# Mutating a nanobody against a TadE-like protein

The target is a TadE-like protein from Frankiaceae.

Target sequence (possibly a single domain): MLLVVIQFALWAHASHVAASAARGGADAARVYGAAPTAGDDAARLILAQLGGTVLTGTGVQLDRRPETVTVTVTGNAVSLLPGISLPVTGHATGTLERPTP

Starting nanobody, numbered sequentially along the chain: QVQLQESGGGLVQAGGSLRLSCAASGTTFSIVRSGWYRQAPGKQREWVAGINFNGGKNYADFVKGRFTISRDNAKNTVFLQMNSLKPEDTAVYYCNRIVYLRGRIYAPWGKGTQVTVSS

Modelled complex:
């Protein structure tokens, strides 16, 4: 019982970190004139600040469309059970900014 | 709130050099990426160079080793050393910072500094 609650809390935190990194990546990538790596840089900074010991094996993928950008952050939540992989995914989409008037 | 102050622009003859500075001030924040952009009259703003939180640098193709981006983290300042300047480099140069503050991304722009390269 106690271990299940702890494992769920670890998974929930890892999922939140992945979602936060994806949102931050999308927010950075949508900025008008953003450098090609801006979304990746933001996602990876957020993963470094929030991910700590609860999220491993992280990946960041950007899909830039004419009007939108989608950031996907993947990783694995730390598992209390040896040999078990608990994948998490964060996904966020932002509308690309238009030129400043 | 993050405020940006550019300096270092001016008039220079072709082949000359300028060093632009961009100081950031405000509340505590994490800098995701800092970049320099430029806008010539009648053209859209274009990216010139950037430096990320890990110190990784990248440059637009037209820079071709003439410009160097650097930073001083203690002073929250980013520099753009511009060498071998050409008349085509004439533009207003803008500093942009992407910052992470209180769980949100902000991307403030500076007011710009004029760089004029005479032939």
């Amino acid at each position: 019982m106690l271990l299940v609650v702890i494992q769920f809390a670890l998974w929930a935190h890892a999922s939140h970190v992945a979602a936060s990194a994806a949102r931050g990546g999308a927010d950075a990538a949508r900025v008008y004139g953003a450098a090609p790596t801006a979304g990746d840089d933001a996602a990876r900074l957020i993963l470094a600040q929030l991910g700590g010991t609860v999220l491993t094996g992280t990946g960041v993928q950007l899909d830039r469309r004419p009007e939108t950008v989608t950031v996907t952050v993947t990783g694995n939540a730390v598992s209390l059970l040896p040999g078990i992989s608990l994948p998490v995914t964060g996904h966020a989409t932002g509308t690309l900014e238009r030129p400043t008037p | 709130q993050v405020q940006l102050q550019e300096s270092g622009g001016g008039l220079v003859q072709a082949g000359g050099s300028l060093r632009l500075s961009c100081a950031a001030s405000g509340t505590t924040f994490s800098i995701v990426r800092s970049g320099w952009y430029r806008q010539a009259p009648g053209k859209q703003r274009e990216w010139v160079a950037g430096i990320n939180f890990n110190g990784g640098k990248n440059y637009a193709d037209f820079v071709k080793g003439r410009f160097t981006i650097s930073r001083d983290n203690a002073k929250n300042t980013v520099f753009l050393q511009m060498n071998s300047l050409k008349p085509e480099d004439t533009a207003v140069y803008y500093c942009n910072r992407i910052v992470y503050l209180r769980g949100r991304i902000y991307a403030p722009w500076g007011k710009g500094t004029q760089v004029t390269v005479s032939s």

All structures and outcomes here come from computation, and none has been checked by experiment.

## 1. Positions 30, 52 and 100

The first variant changes the nanobody's serine 30 to glycine, asparagine 52 to arginine and tyrosine 100 to arginine, one mutation in each CDR loop. Ser30 touches target Leu45 and hydrogen-bonds to Gln49, Asn52 hydrogen-bonds to target Asp41, and Tyr100 rests against target Leu45 and Ile46.

Predicted affinity is far lower, so the starting design remains the incumbent, the best design so far. The variant cannot be placed reliably on the target. All three mutations alter contacts with one target helix, and their effects cannot be separated.

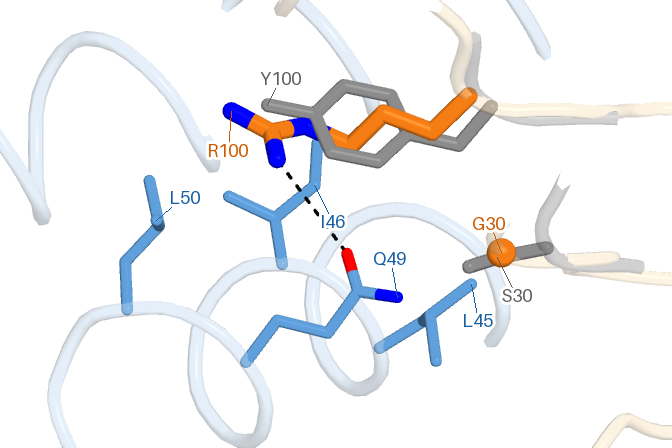
Tyrosine 100 to arginine and serine 30 to glycine, with old side chains in gray, new ones in orange, and target Leu45, Ile46, Gln49 and Leu50 in blue. These views use one predicted model apiece and draw its polar contacts as dashes; the text goes by what most predictions agree on, which may be fewer bonds.

## 2. Position 33

In CDR1, the mutation is arginine 33 to lysine. The arginine forms a salt bridge with target Asp41, hydrogen-bonds to Thr37 and lies against Ala35 and Ala38.

This variant is a poorer predicted binder than the incumbent. Lysine keeps the salt bridge, the hydrogen bond and the Ala35 contact but loses Ala38. Charge alone apparently does not account for arginine's contribution, and the fit of the side chain may also matter.

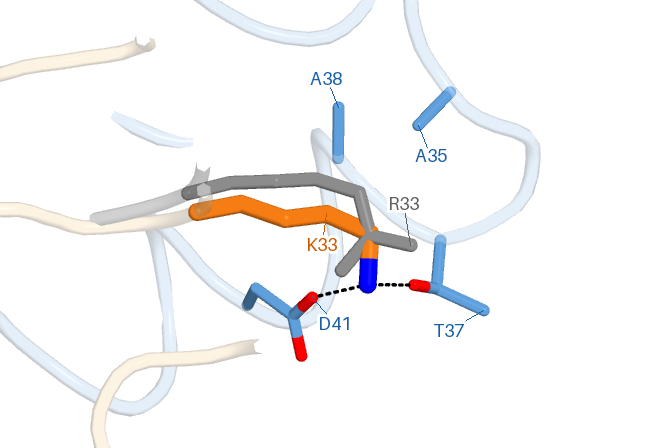
Arginine 33 to lysine, beside target Ala35, Thr37, Ala38 and Asp41.

## 3. Position 100

Changing tyrosine 100 to asparagine replaces the CDR3 ring that meets target Leu45 and Ile46 with a short amide.

The result is much lower predicted affinity, and the modelled complex is too uncertain to read contacts from. A small polar group is probably unable to cover these two hydrophobic side chains as the ring does.

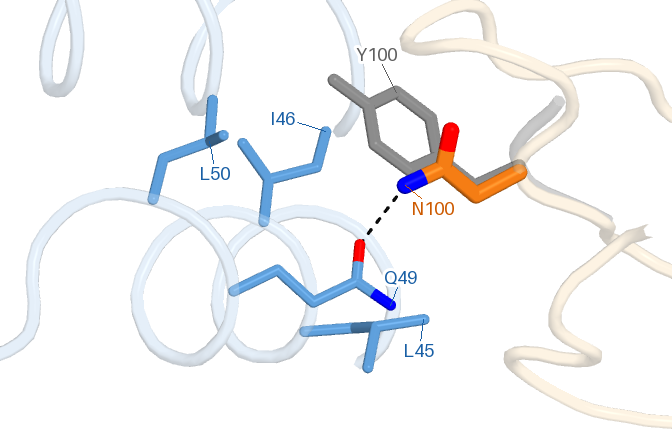
Tyrosine 100 to asparagine, near target Leu45, Ile46, Gln49 and Leu50.

## 4. Position 100

This variant mutates tyrosine 100 to proline, again at the contact with target Leu45 and Ile46.

It is a far poorer predicted binder, with no dependable binding geometry. Proline is nonpolar, but it lacks the reach of an aromatic side chain, and its constrained backbone may also distort CDR3.

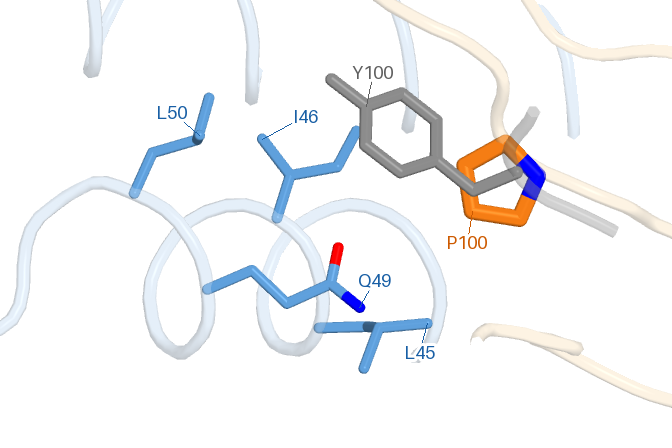
Tyrosine 100 to proline, with target Leu45, Ile46, Gln49 and Leu50.

## 5. Position 105

Further along CDR3, the mutation is isoleucine 105 to threonine. The isoleucine sits against Gly24, Asp27 and Ala28 on a target helix.

Predicted affinity is lower, and the new contacts cannot be assigned with confidence. Glycine and alanine leave a shallow, largely nonpolar patch on a helix. Threonine, though branched like isoleucine, is smaller and carries a hydroxyl, so it likely covers that patch less well.

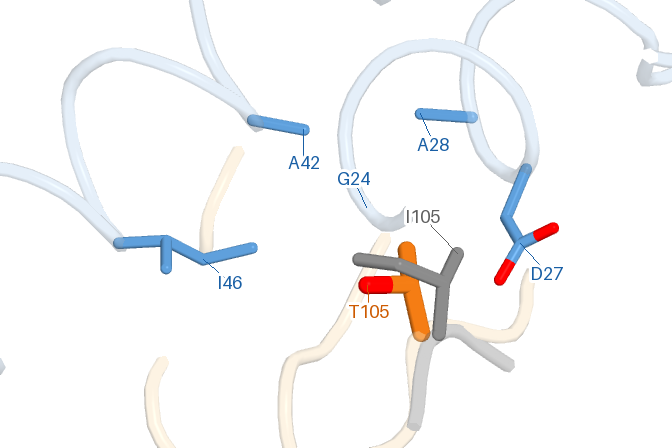
Isoleucine 105 to threonine, with target residues including Gly24, Asp27 and Ala28.

## 6. Positions 33, 53 and 100

Three mutations come together: arginine 33 to leucine, phenylalanine 53 to tryptophan and tyrosine 100 to phenylalanine. Arg33 makes polar contacts with target Thr37 and Asp41, Phe53 in CDR2 covers target Asp41, Arg44 and Leu45, and Tyr100 meets target Leu45 and Ile46.

The combination is a poorer predicted binder. Leu33 touches only target Ala38, and Phe100 only target Ile46. Trp53 hydrogen-bonds to the backbone of target Asp41 and spans Arg44, Leu45 and Ala48, while nanobody Val32 takes over from Ser30 against target Leu45. Losing the polar contacts at position 33 may contribute, but no mutation is isolated here.

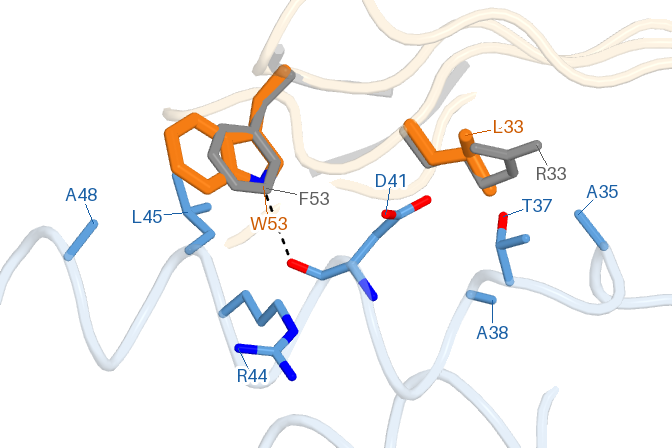
Phenylalanine 53 to tryptophan and arginine 33 to leucine, with target residues including Ala38, Asp41, Arg44 and Leu45.

## 7. Positions 29, 30 and 31

This CDR1 variant changes phenylalanine 29 to tyrosine, serine 30 to isoleucine and isoleucine 31 to valine. Phe29 has no consistent contact with the target, Ser30 meets target Leu45 and Gln49, and Ile31 only grazes Leu45.

Predicted affinity is essentially unchanged, and the incumbent stays. Ile30 lies against Leu45 and Gln49 without the serine's hydrogen bond, while positions 29 and 31 remain peripheral. Elsewhere, nanobody Asn58 gains a hydrogen bond to target Thr37, and Arg33 loses touch with target Ala35. The gains and losses may cancel.

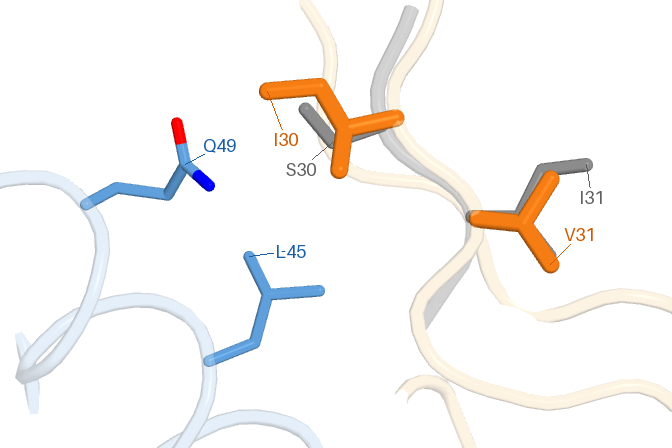
Serine 30 to isoleucine and isoleucine 31 to valine, beside target Leu45 and Gln49.

## 8. Position 105

Mutating isoleucine 105 to tyrosine puts an aromatic ring where the nanobody meets target Gly24, Asp27 and Ala28.

Predicted affinity falls far below the incumbent's, and no trustworthy complex emerges. The ring may be too bulky for such a close approach to the helix. Taken with the threonine variant, this suggests that both size and hydrophobicity matter here.

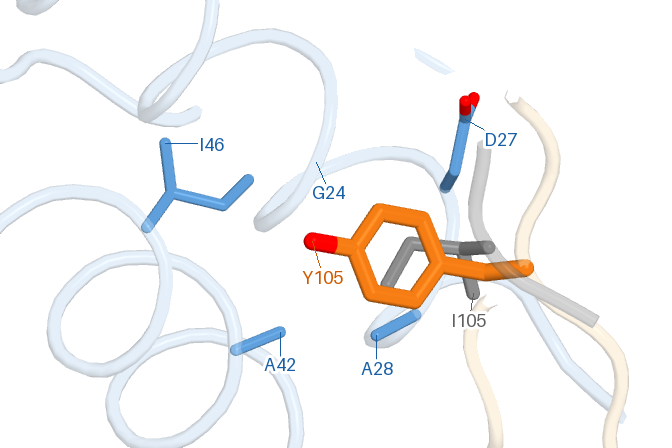
Isoleucine 105 to tyrosine, near target Gly24, Asp27, Ala28, Ala42 and Ile46.

## 9. Positions 98, 100 and 105

The mutations, all in CDR3, are isoleucine 98 to tyrosine, tyrosine 100 to arginine and isoleucine 105 to leucine. Ile98 touches target Ala28, Tyr100 target Leu45 and Ile46, and Ile105 the patch around target Gly24.

This is a much poorer predicted binder, and its position on the target is unresolved. Removing the ring at position 100 could be enough to explain that, as variants 3 and 4 suggest, so the other two mutations cannot be judged.

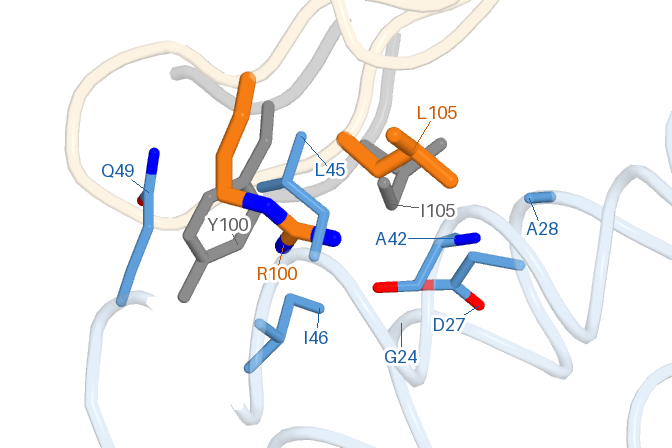
Isoleucine 105 to leucine and tyrosine 100 to arginine, overlaid on the earlier design's pose near target Gly24, Ala28, Leu45 and Ile46.

## 10. Positions 32, 58 and 107

This variant combines valine 32 to tryptophan, asparagine 58 to alanine and alanine 107 to methionine. Val32 sits against target Asp41 and Ala42, Asn58 brushes target Thr37, and Ala107 touches target Val31.

Predicted affinity drops steeply, and the model gives no reliable arrangement of the two proteins. A tryptophan crowding the target helix from a valine-sized space is a plausible cause, although it is not tested alone.

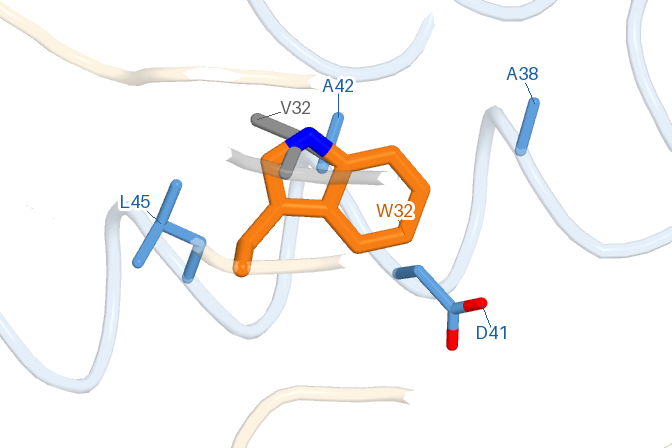
Valine 32 to tryptophan, beside target Ala38, Asp41, Ala42 and Leu45.

## 11. Position 107

The mutation alanine 107 to isoleucine enlarges a CDR3 side chain that touches Val31 in a target loop.

Predicted affinity is higher, and this variant becomes the incumbent. Ile107 meets the same valine and probably buries more of its hydrophobic surface. Other contacts shift too: nanobody Asn58 gains a hydrogen bond to target Thr37, while framework Tyr37 loses its contacts with target Gly33.

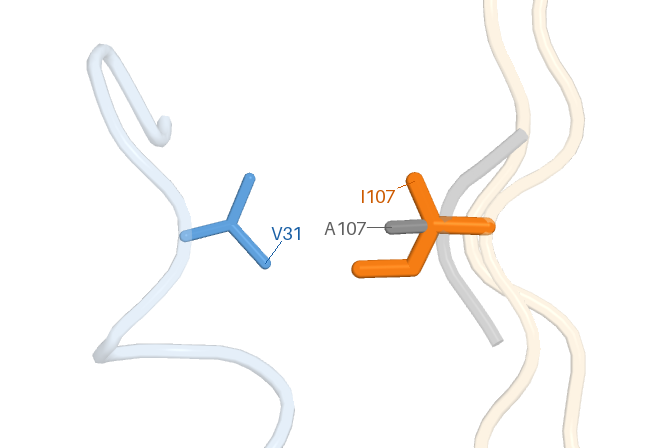
Alanine 107 to isoleucine, next to target Val31.

## 12. Positions 30, 33 and 57

With Ile107 carried forward, this variant adds serine 30 to isoleucine, arginine 33 to isoleucine and lysine 57 to leucine. In the incumbent, Ser30 hydrogen-bonds to target Gln49, Arg33 engages target Thr37, Ala38 and Asp41, and Lys57 makes no lasting target contact.

The predicted affinity is about level with the incumbent's, and the mutations are not kept. Ile30 rests on target Leu45 and Gln49, Ile33 rests on target Ala38 and Asp41, and Leu57 stays out of contact. The salt bridge and the hydrogen bonds to Thr37 are gone, which suggests that nonpolar packing can make up for them.

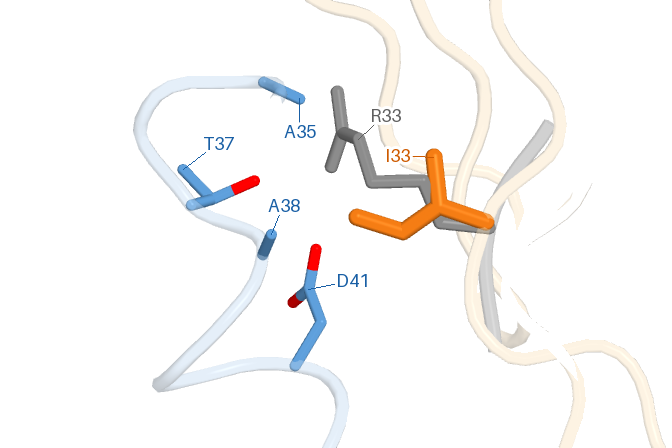
Arginine 33 to isoleucine, with target Ala35, Thr37, Ala38 and Asp41.

## 13. Position 53

Changing phenylalanine 53 to histidine alters the CDR2 ring that lies across target Asp41, Arg44 and Leu45.

The variant is a poorer predicted binder. Histidine retains only the Leu45 contact, probably because its smaller, more polar ring covers less of the helix face.

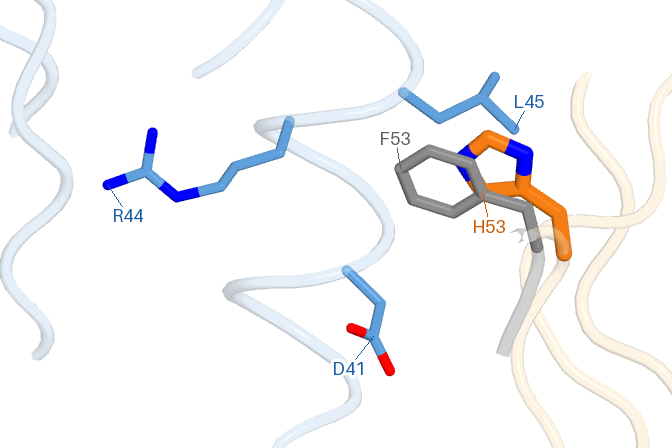
Phenylalanine 53 to histidine, beside target Asp41, Arg44 and Leu45.

## 14. Positions 30, 32 and 100

Here the mutations are serine 30 to glycine, valine 32 to leucine and tyrosine 100 to methionine. Ser30 bonds to target Gln49, Val32 touches target Asp41 and Ala42, and Tyr100 covers target Leu45 and Ile46.

Much lower predicted affinity follows, with a complex too uncertain to interpret. Flexible methionine may be a poor substitute for the ring, and leucine may crowd position 32, but each mutation's share is unknown.

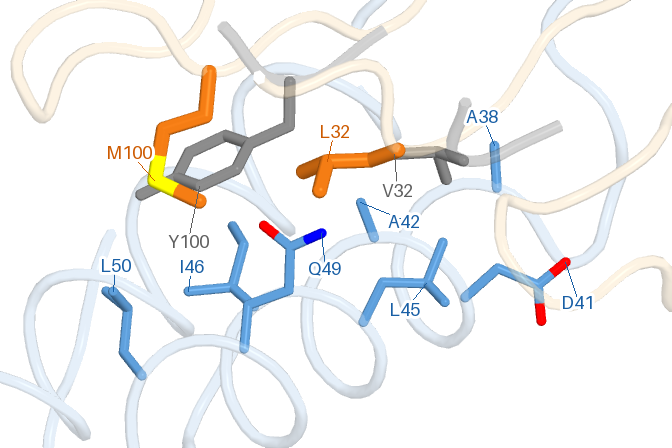
Valine 32 to leucine and tyrosine 100 to methionine, with target residues including Asp41, Ala42, Leu45 and Ile46.

## 15. Position 105

Mutating isoleucine 105 to valine removes one carbon from a side chain that, in the incumbent, touches target Gly24 and Asp27.

Predicted affinity is lower. Valine reaches the same two residues, so the contacts alone do not explain the loss. It may fill the shallow patch less completely.

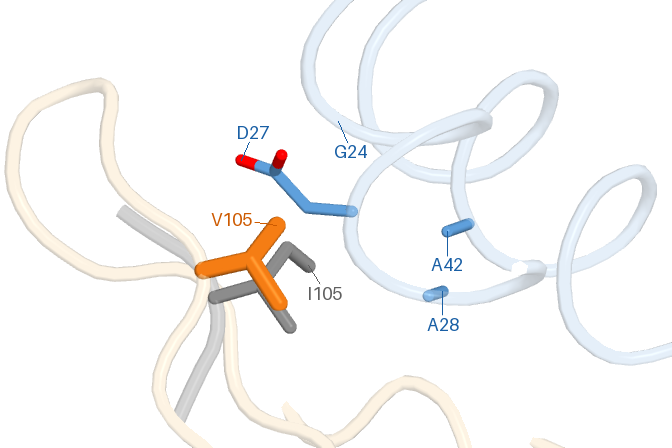
Isoleucine 105 to valine, near target Gly24, Asp27, Ala28 and Ala42.

## 16. Positions 30, 33 and 58

This variant changes serine 30 to isoleucine, arginine 33 to glutamine and asparagine 58 to phenylalanine. Ser30 hydrogen-bonds to target Gln49, and both Arg33 and Asn58 to target Thr37. Arg33 also touches target Ala38 and pairs with Asp41.

It is a better predicted binder and becomes the incumbent, with all three mutations kept. Ile30 lies against target Leu45 and Gln49. Gln33 hydrogen-bonds to the backbone of target Gly33 and Ala35 and touches Ala34 and Ala35, while Phe58 covers target Ala35 and Pro36.

The framework contacts also rearrange. Nanobody Tyr37 gains target Tyr32 and Gly33, Gln44 loses its hydrogen bond to target Tyr32, and Trp47 leaves target Ala35 and Pro36. Since Ile30 also appears in two neutral variants, a closer fit of positions 33 and 58 to the target loop is the likelier explanation, though neither is isolated.

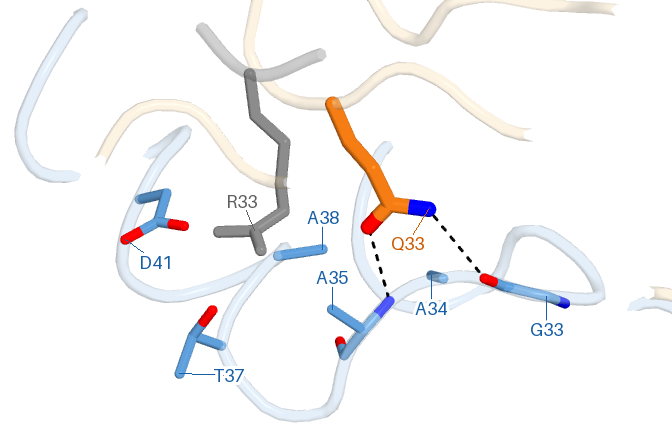
Arginine 33 to glutamine, with target residues including Gly33, Ala34, Ala35 and Asp41.

## 17. Position 106

The mutation is tyrosine 106 to glutamine, at a CDR3 position with no persistent target contact.

Predicted affinity is higher, making this variant the incumbent. Gln106 has no stable contact either, and nanobody Gln33 no longer presses against target Ala35. The contacts do not explain the gain, though an indirect effect on the shape of CDR3 is possible.

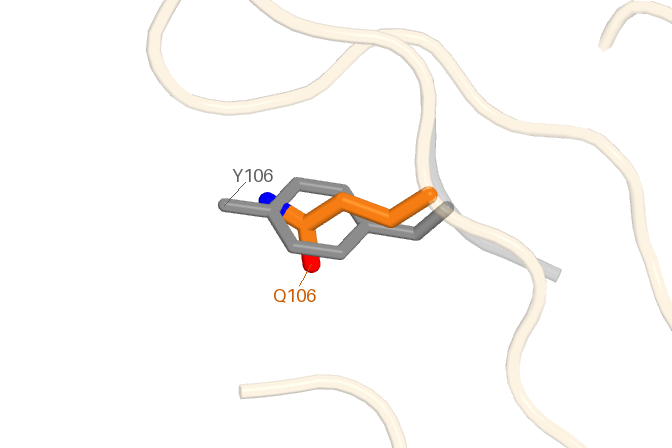
Tyrosine 106 to glutamine, with no target residue near enough to be shown.

## 18. Position 100

Changing tyrosine 100 to phenylalanine removes the hydroxyl from a ring that now rests on target Ile46.

There is little change in predicted affinity, and the incumbent keeps its tyrosine. Phe100 touches target Ile46 and Gln49, while framework Gln44 loses contact with target Pro101. Set against the asparagine and proline variants, this suggests that the ring matters much more than the hydroxyl.

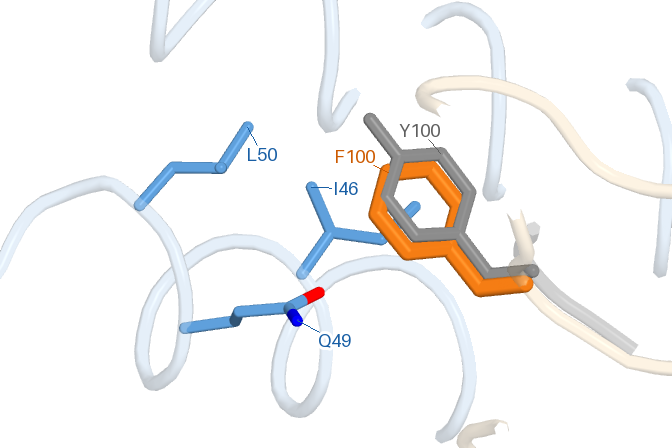
Tyrosine 100 to phenylalanine, beside target Ile46, Gln49 and Leu50.

## The final design and what the target favors

Variant 17 is the best overall, a far better predicted binder than the starting nanobody, with a confidently modelled interface. It carries serine 30 to isoleucine, arginine 33 to glutamine, asparagine 58 to phenylalanine, tyrosine 106 to glutamine and alanine 107 to isoleucine.

Final sequence: QVQLQESGGGLVQAGGSLRLSCAASGTTFIIVQSGWYRQAPGKQREWVAGINFNGGKFYADFVKGRFTISRDNAKNTVFLQMNSLKPEDTAVYYCNRIVYLRGRIQIPWGKGTQVTVSS

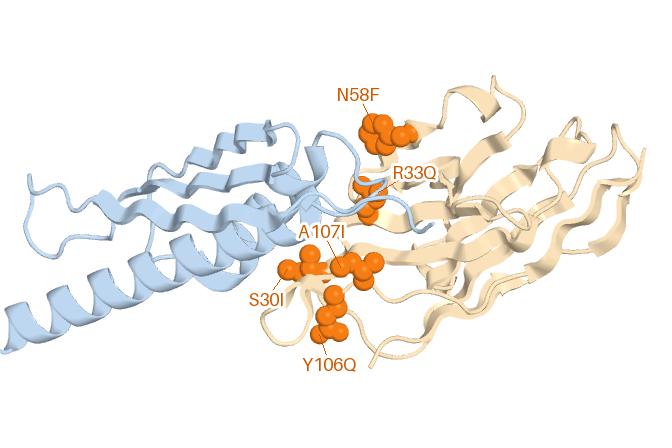
The final complex, with the target in pale blue, the nanobody in pale orange and the side chains that differ from the start as orange spheres.

The predictions favor closely fitted hydrophobic side chains against the target helices. In CDR3, that means an aromatic ring at position 100 over target Ile46, and isoleucine at 105 against target Gly24, Asp27 and Ala28. Nearby, nanobody Ile98 and Ile107 meet target Val31. Phe53 and Ile30 of the nanobody cover target Leu45, while its compact Val32 sits against target Ala38 and Ala42.

Along the target loop from Tyr32 to Ala35, the favored combination is glutamine at nanobody position 33 for backbone hydrogen bonds and phenylalanine at 58 for packing, supported by framework Tyr37 and Trp47. Framework Gln44 and Arg45 contact the target's C-terminal end. A salt bridge to target Asp41 appears dispensable, and glutamine is preferred to tyrosine at nanobody position 106 for unclear reasons.

The predictions argue against removing the ring at nanobody position 100, placing a smaller, polar or aromatic residue at 105, or using histidine at 53 or lysine at 33. Larger residues at 32 also look unfavorable, though they appear only alongside other mutations.